# Substitutions in a minibinder against an Actinomycetes response regulator

The target is a two-component system response regulator from Actinomycetes, or possibly one domain of it.

Target sequence: MAGFAAGDGDRLAGAGLTTREGEVLRLMARGPSDAEIAAELVLGVETVTTQVAGALAKTGSRNRTQAVVAAYSSGFVDPRFPVR

Starting binder sequence: SLEAELARLRAVYEDYKRNYKDFVENRDAAIERELEEYRRELAALPDEVSPEEAERELAEQRRALNRAADDIARIYKLRIEARKEQIEALEAQ

Structure prediction before any mutation:
Amino acid sequence: MAGFAAGDGDRLAGAGLTTREGEVLRLMARGPSDAEIAAELVLGVETVTTQVAGALAKTGSRNRTQAVVAAYSSGFVDPRFPVR
Amino acid sequence: SLEAELARLRAVYEDYKRNYKDFVENRDAAIERELEEYRRELAALPDEVSPEEAERELAEQRRALNRAADDIARIYKLRIEARKEQIEALEAQ
């Protein structure tokens, strides 16, 4: 069943996410703030804010919640990762 | 400094509370948007998926997305409580 299992990740791979945008989207799905994402990736907060905006645009998301749900729906992230 | 660390933790704590509220308020609409997209994908495969199979798949996907959303909400709550505990521990110093 091609494309039926949303776990193949190809849908979001075709969205044109940069490597950095993908990393930011994965961290967004785990719940950290932009400041915590910046610290984890060793980036400035304004850089993370730009990456968040890019990920939202490329996933067609109007807000962070839509992007997170889309990431889980597509299999881009695995919901089994617990809070650290 | 202790004061700087407390200020940072309090800001993160307030961000988590805001993110939790926004998630709870928006999750149902986001799930419905994803199901609408999935319905279109299934409709593009009429030779592979009957209407009855499509409805079963949509119902199963709805349950899976609701479970994921419940887990995400739980993660936000755990982060909120963890930061609250960190703040309280530093305040006791």

Every structure and outcome here comes from computation, and none from measurement.

## Q61->K

Q61, on the binder's second helix, hydrogen bonds to target S73. How would Q61->K change the binder's engagement with the target?

It strengthens predicted engagement. The lysine keeps that hydrogen bond, adds one to the backbone of target S73 and rests against the residue, while binder R79 loses touch with target V83. A longer side chain ending in a charged donor probably reaches the backbone more easily. This mutant becomes the parent sequence, the best design so far and the base for further substitutions.

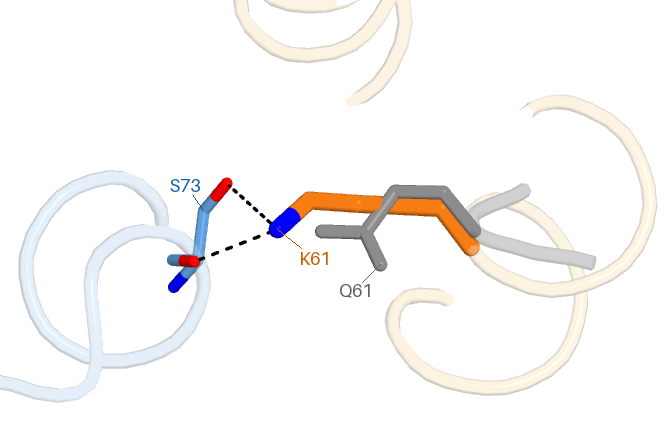
Q61->K beside target S73, with the old side chain in gray, the new one in orange and the target in blue. Here and below, any dashes link polar atoms that lie close in one sampled model; the discussion ignores those that don't recur across predictions.

## E57->R

Binder E57, also on the second helix, has no lasting contact with the target. Does E57->R compromise binding?

No, predicted binding is intact and about the same. Arginine finds no steady partner either, which likely explains why reversing the charge matters so little. The parent sequence keeps E57.

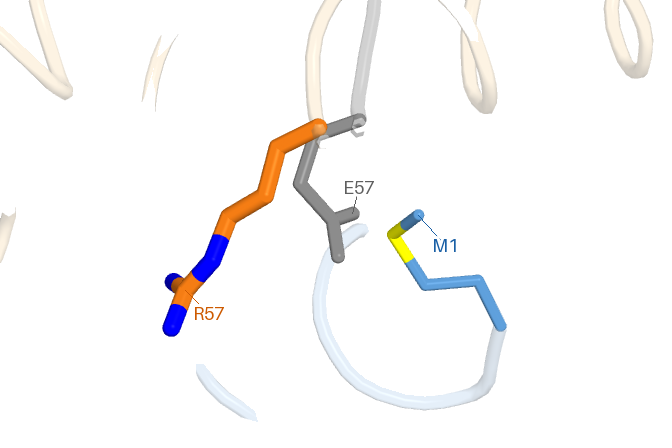
E57->R, shown with target M1.

## A30->Y

A30, on the binder's first helix, nestles against target T65, Q66 and V69. Is the A30->Y mutant worse at binding than the parent sequence?

Yes, it is predicted to be far worse, and the binder can no longer be placed reliably on the target. Alanine's methyl group lets helices approach closely, and there is probably no room for anything much larger. A30 stays.

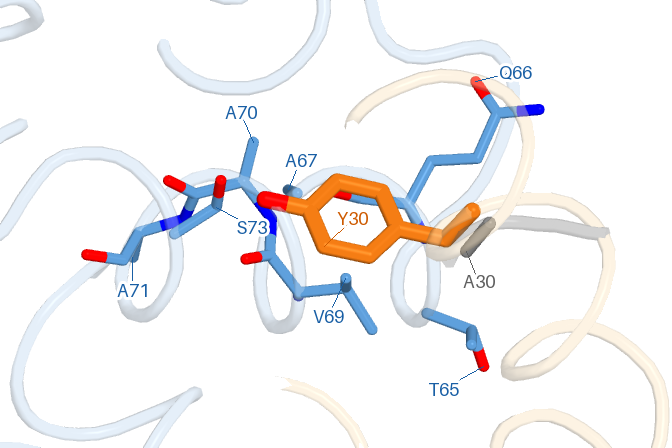
The A30->Y mutant laid onto the earlier design's pose, with target T65, Q66, V69 and their neighbours.

## I72->L

Binder I72, on the second helix, leans on the target's Y72. What does I72->L do to affinity?

It raises predicted affinity. The leucine lies against target R30 instead, and new contacts appear elsewhere: binder L65 meets target Y72, binder A68 meets target P79, and binder R79 forms a salt bridge with target E36. Leucine is the same size as isoleucine but branches farther from the backbone, which may let the whole helix settle better. L72 joins K61 in the parent sequence.

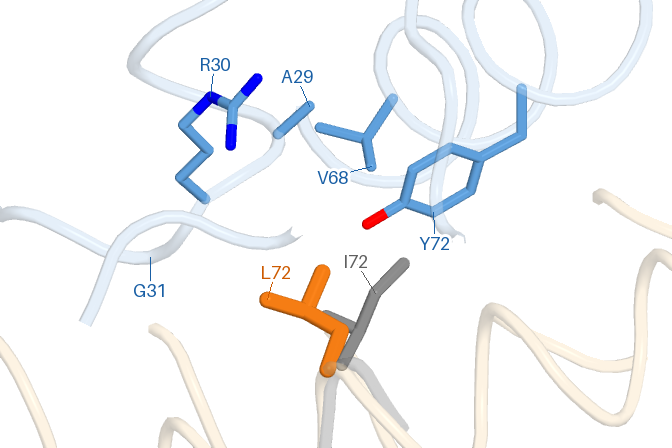
I72->L among target A29, R30, G31, V68 and Y72.

## K61->Y

Binder K61 touches target S73 and hydrogen bonds to its side chain and backbone. How would K61->Y alter engagement?

It greatly weakens modelled engagement. The tyrosine keeps the backbone bond and touches target S73, P82 and R84, and target R84 also picks up binder E34, Y38 and E41. Gone are the bond to the serine side chain and the contacts of binder L65 with target Y72 and binder A68 with target P79. The ring may shift the second helix out of its seat, at a cost that the new contacts cannot repay. K61 stays.

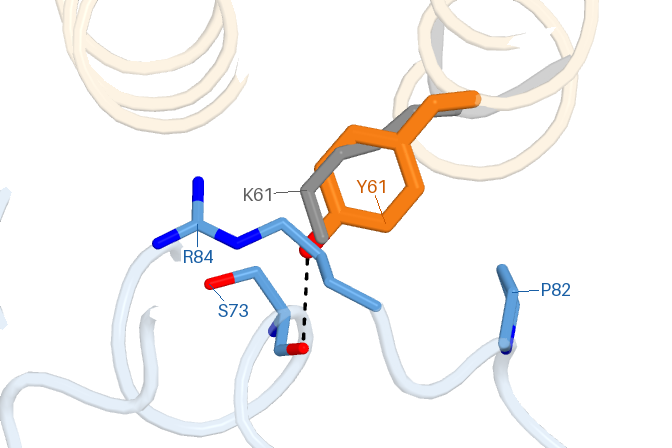
K61->Y with target S73, P82 and R84.

## A68->V

Binder A68 sits on the second helix against target Y72 and P79. Is binding compromised by A68->V?

No, computed binding is essentially unchanged. Valine touches the same residues, and binder V12 gains a contact with target E36. This spot seems to accept a little more hydrophobic bulk without rewarding it, and the parent sequence keeps alanine.

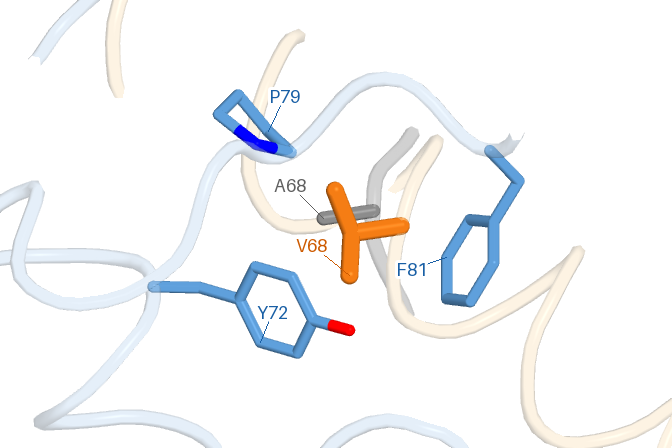
A68->V near target Y72, P79 and F81.

## L72->Y

Binder L72 rests against target R30. Does the L72->Y mutant bind less well than the parent sequence?

Yes, the prediction is worse. The new tyrosine hydrogen bonds to the backbone of target M28 and contacts target A29, V68 and Y72. Meanwhile binder R79 loses its contact with target G31 and its salt bridge to target E36. That bridge is also absent with isoleucine here, so leucine's shape may be what positions this stretch of helix. L72 is retained.

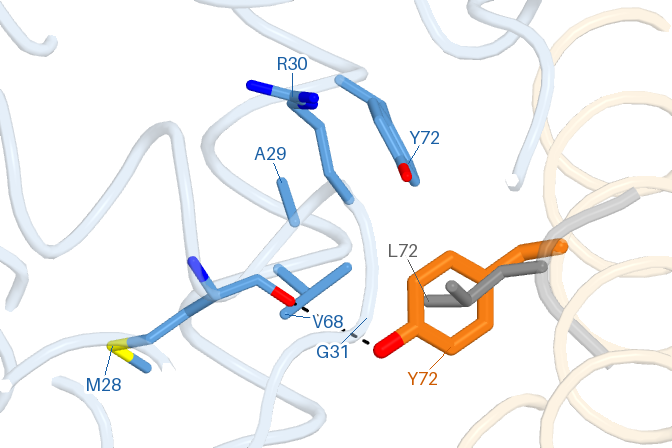
Binder L72->Y with target M28, A29, R30, G31, V68 and Y72.

## Y16->K

Y16, on the binder's first helix, touches target P32 and E36 and hydrogen bonds to the latter. What happens to affinity with Y16->K?

Predicted affinity stays about where it was. Lysine gives up the proline contact but forms a salt bridge with target E36, which binder V12 now touches too. The ring appears dispensable when another polar group engages the glutamate. The substitution is not carried forward.

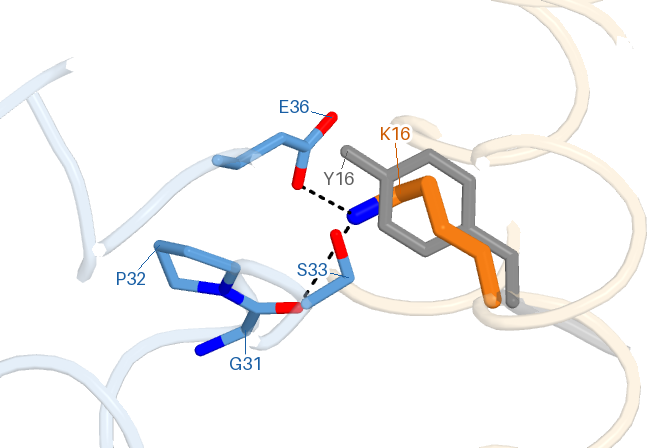
Y16->K beside target G31, P32, S33 and E36.

## A30->N

Binder A30 faces T65, Q66 and V69 on a target helix. How would engagement respond to A30->N?

Predicted engagement weakens sharply, and no trustworthy bound arrangement emerges. Asparagine is much smaller than tyrosine, yet it also fares badly. The likely reading is a site too tight for even a modest increase in size, perhaps with an added penalty for burying a polar amide. Alanine remains.

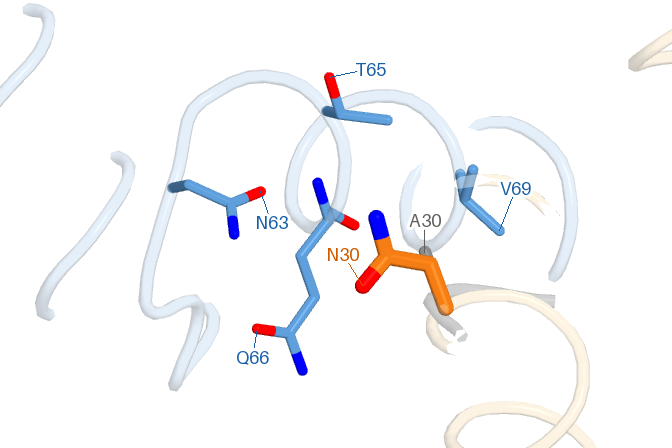
A30->N with target N63, T65, Q66 and V69.

## D22->H

In the parent sequence, D22 on the first helix hydrogen bonds to target T65. Does D22->H hurt binding?

Yes, binding is predicted to suffer. Histidine still hydrogen bonds to target T65 and adds a contact with target N63, so the contacts do not explain the decline. D22 is kept.

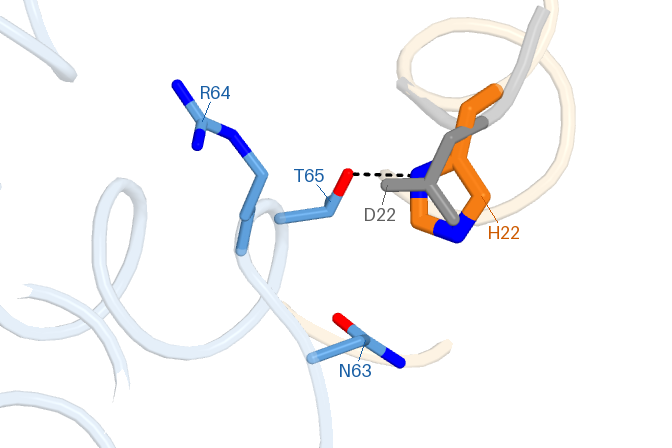
D22->H near target N63, R64 and T65.

## E34->M

Binder E34, on the first helix, forms a salt bridge with target R11, hydrogen bonds to target S73 and lies against target V69 and A70. Is the E34->M mutant a poorer binder than the parent sequence?

Yes, it is predicted to be far poorer, with no dependable placement on the target. Methionine could supply nonpolar contact, but it cannot replace the carboxylate's salt bridge and is a weak hydrogen bond acceptor. Those polar links probably anchor the first helix. E34 stays.

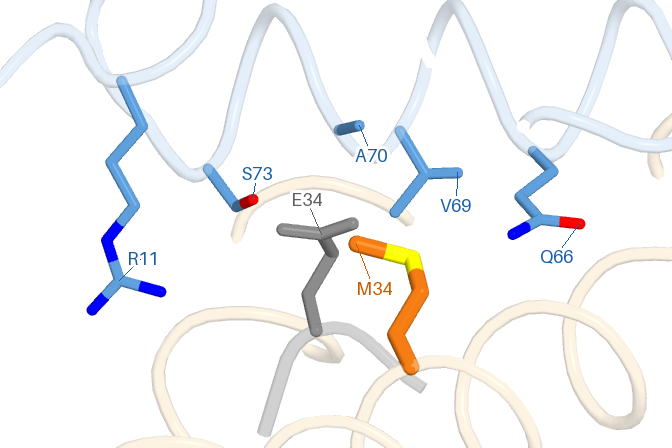
E34->M among target R11, Q66, V69, A70 and S73.

## R33->E

Binder R33, on the first helix, hydrogen bonds to the backbone of target G60 and touches target Q66, though it sits near the like charge of target R11. What does R33->E do to affinity?

It reduces expected affinity, even though the glutamate makes a salt bridge with target R62 and a hydrogen bond to target Q66. Glutamate cannot donate a hydrogen bond to a backbone carbonyl, so arginine's hold on the target's G60 loop may be worth more than relief from repulsion. The parent sequence keeps R33.

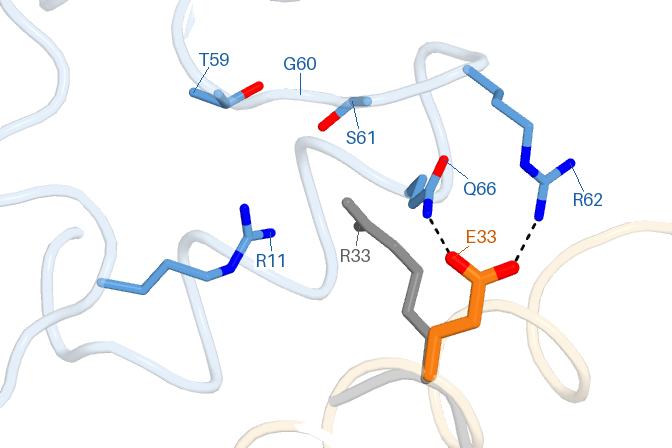
R33->E with target R11, T59, G60, S61, R62 and Q66.

## R27->F

Binder R27, on the first helix, only grazes target T65. How would R27->F affect engagement?

It weakens computed engagement. Phenylalanine makes equally little contact, and binder K61 no longer rests against target S73. Local contacts offer no clear explanation, although a hydrophobic ring may be poorly suited to the edge of the interface. R27 remains.

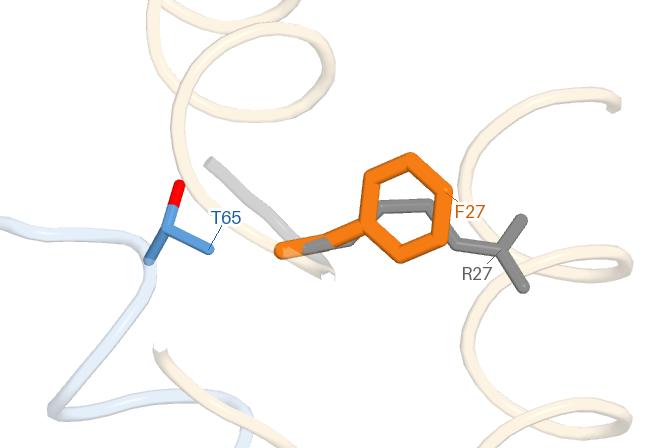
R27->F beside target T65.

## L65->Y

Binder L65, on the second helix, fits against target Y72 and S73. Would L65->Y compromise binding?

Yes, predicted binding is severely compromised. The tyrosine touches target S73 but not target Y72, and binder K61, one helical turn away, loses its hydrogen bonds and packing with that serine. New hydrogen bonds from binder D22 and F23 to target T65, and from binder N26 to target N63, do not make up for it. The bulky ring probably displaces the lysine from its partner. L65 stays.

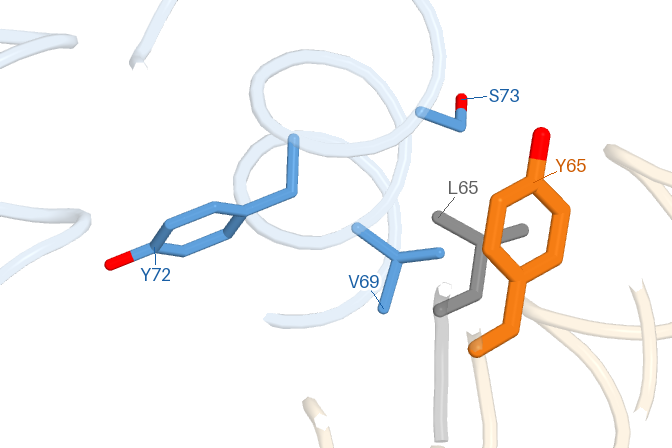
L65->Y with target V69, Y72 and S73.

## Y76->F

Binder Y76, on the second helix, lies against G31 in a target loop. Is the Y76->F mutant worse at binding than the parent sequence?

Yes, it is modelled as worse. The ring still meets target G31, but binder R79 trades its contacts with target G31 and P32, and its salt bridge to target E36, for a hydrogen bond to the backbone of target R30. Only a hydroxyl has been removed, so that group may help orient the nearby arginine. Y76 is retained.

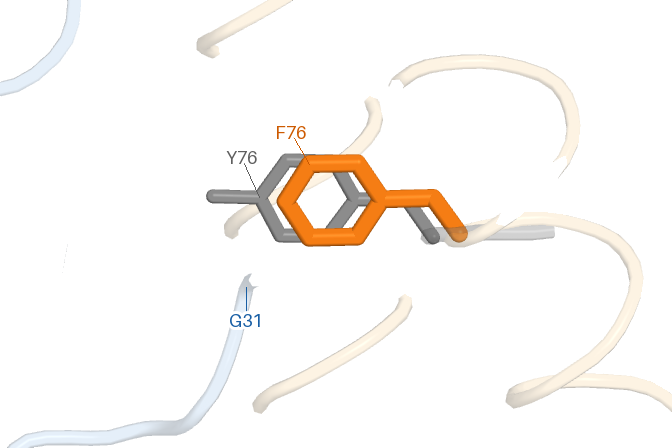
Y76->F beside target G31.

## Y16->N

Binder Y16 still contacts target P32 and E36, with a hydrogen bond to the glutamate. What is the effect of Y16->N on affinity?

Predicted affinity rises. Asparagine keeps a hydrogen bond to target E36 while shedding the ring's packing, and binder V12 comes into contact with that glutamate. The V12 contact also appears in neutral mutants, so it is unlikely to be the whole reason. A short amide may hold the glutamate with less bulk than tyrosine and less flexibility than lysine. N16 enters the parent sequence.

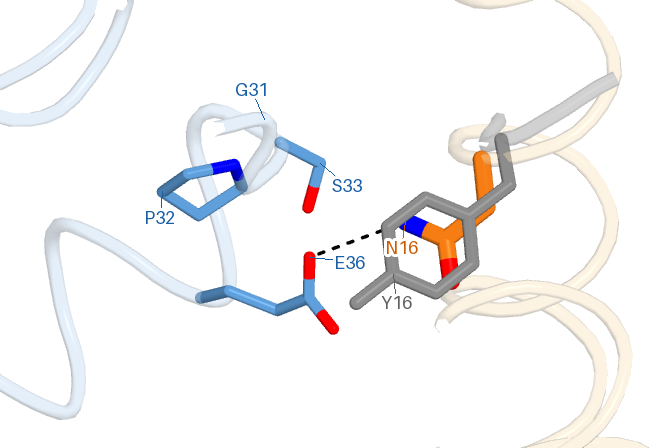
Y16->N with target G31, P32, S33 and E36.

## E37->A

Binder E37, on the first helix, forms a salt bridge with target R11. How would E37->A change engagement?

It leaves predicted engagement about the same, although alanine makes no persistent contact with the target. The bridge may be expendable because binder E34 also pairs with target R11. The parent sequence keeps E37.

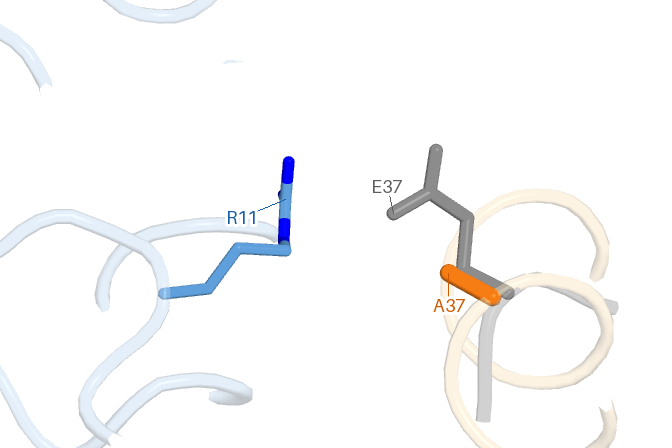
E37->A beside target R11.

## L65->F

Binder L65 sits against target Y72 and S73. Does L65->F impair binding?

Yes, binding is expected to weaken. Phenylalanine keeps both partners, while binder D15 and N19 gain contacts with the target loop from G31 to S33. However, binder K61 loses its backbone hydrogen bond and packing with target S73, and binder E34 parts from target V69. As with tyrosine, though less severely, a ring here seems to disturb its neighbours. Leucine stays.

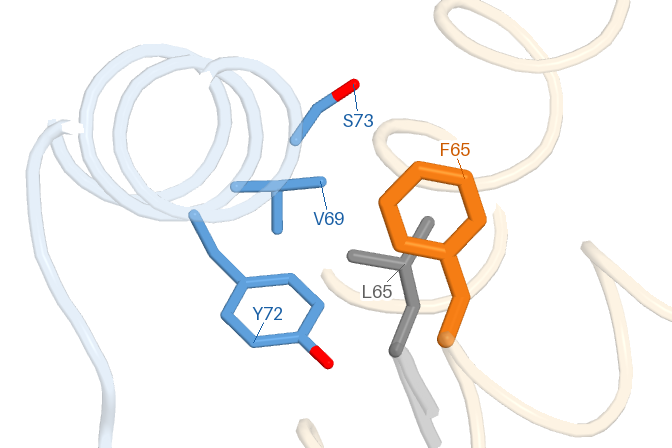
L65->F with target V69, Y72 and S73.

## The resulting design

The best design overall carries Q61->K, I72->L and Y16->N. It is predicted to bind far better than the starting sequence, and its interface is modelled with confidence.

Final binder sequence: SLEAELARLRAVYEDNKRNYKDFVENRDAAIERELEEYRRELAALPDEVSPEEAERELAEKRRALNRAADDLARIYKLRIEARKEQIEALEAQ

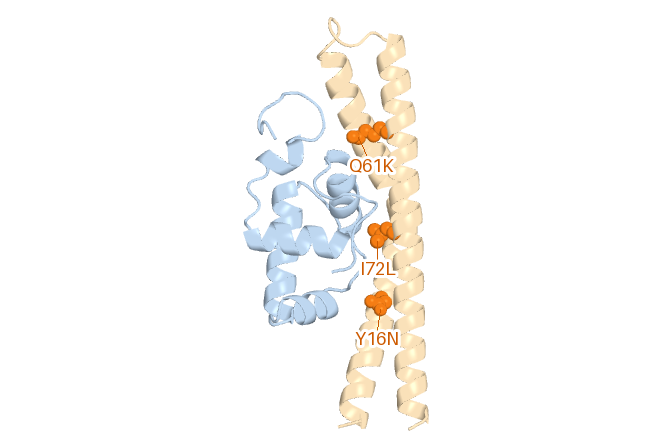
The whole final complex, with the target in pale blue, the binder in pale orange and the side chains changed by Y16->N, Q61->K and I72->L as orange spheres.

## What this target wants from a binder

The predictions favor a close fit along the target helix from T65 to S73. On the binder's first helix, that means a tiny alanine at 30 and a glutamate at 34 that reaches target R11 and S73. On the second, it means a lysine at 61 to hydrogen bond with target S73, supported by a leucine at 65.

Around the target's R30 to E36 stretch, they favor binder leucine at 72 and tyrosine at 76, both of which appear to help binder R79 pair with target E36, and a compact hydrogen bond donor, asparagine, at 16. Binder D22, R27 and R33 each do better than the replacement tried, whereas positions 37, 57 and 68 tolerate theirs.

The changes to avoid, by these predictions, are extra bulk at binder position 30, loss of the carboxylate at 34, and aromatic rings at 61, 65 or 72. Those rings bring new contacts, but each also disrupts existing ones and lowers predicted binding.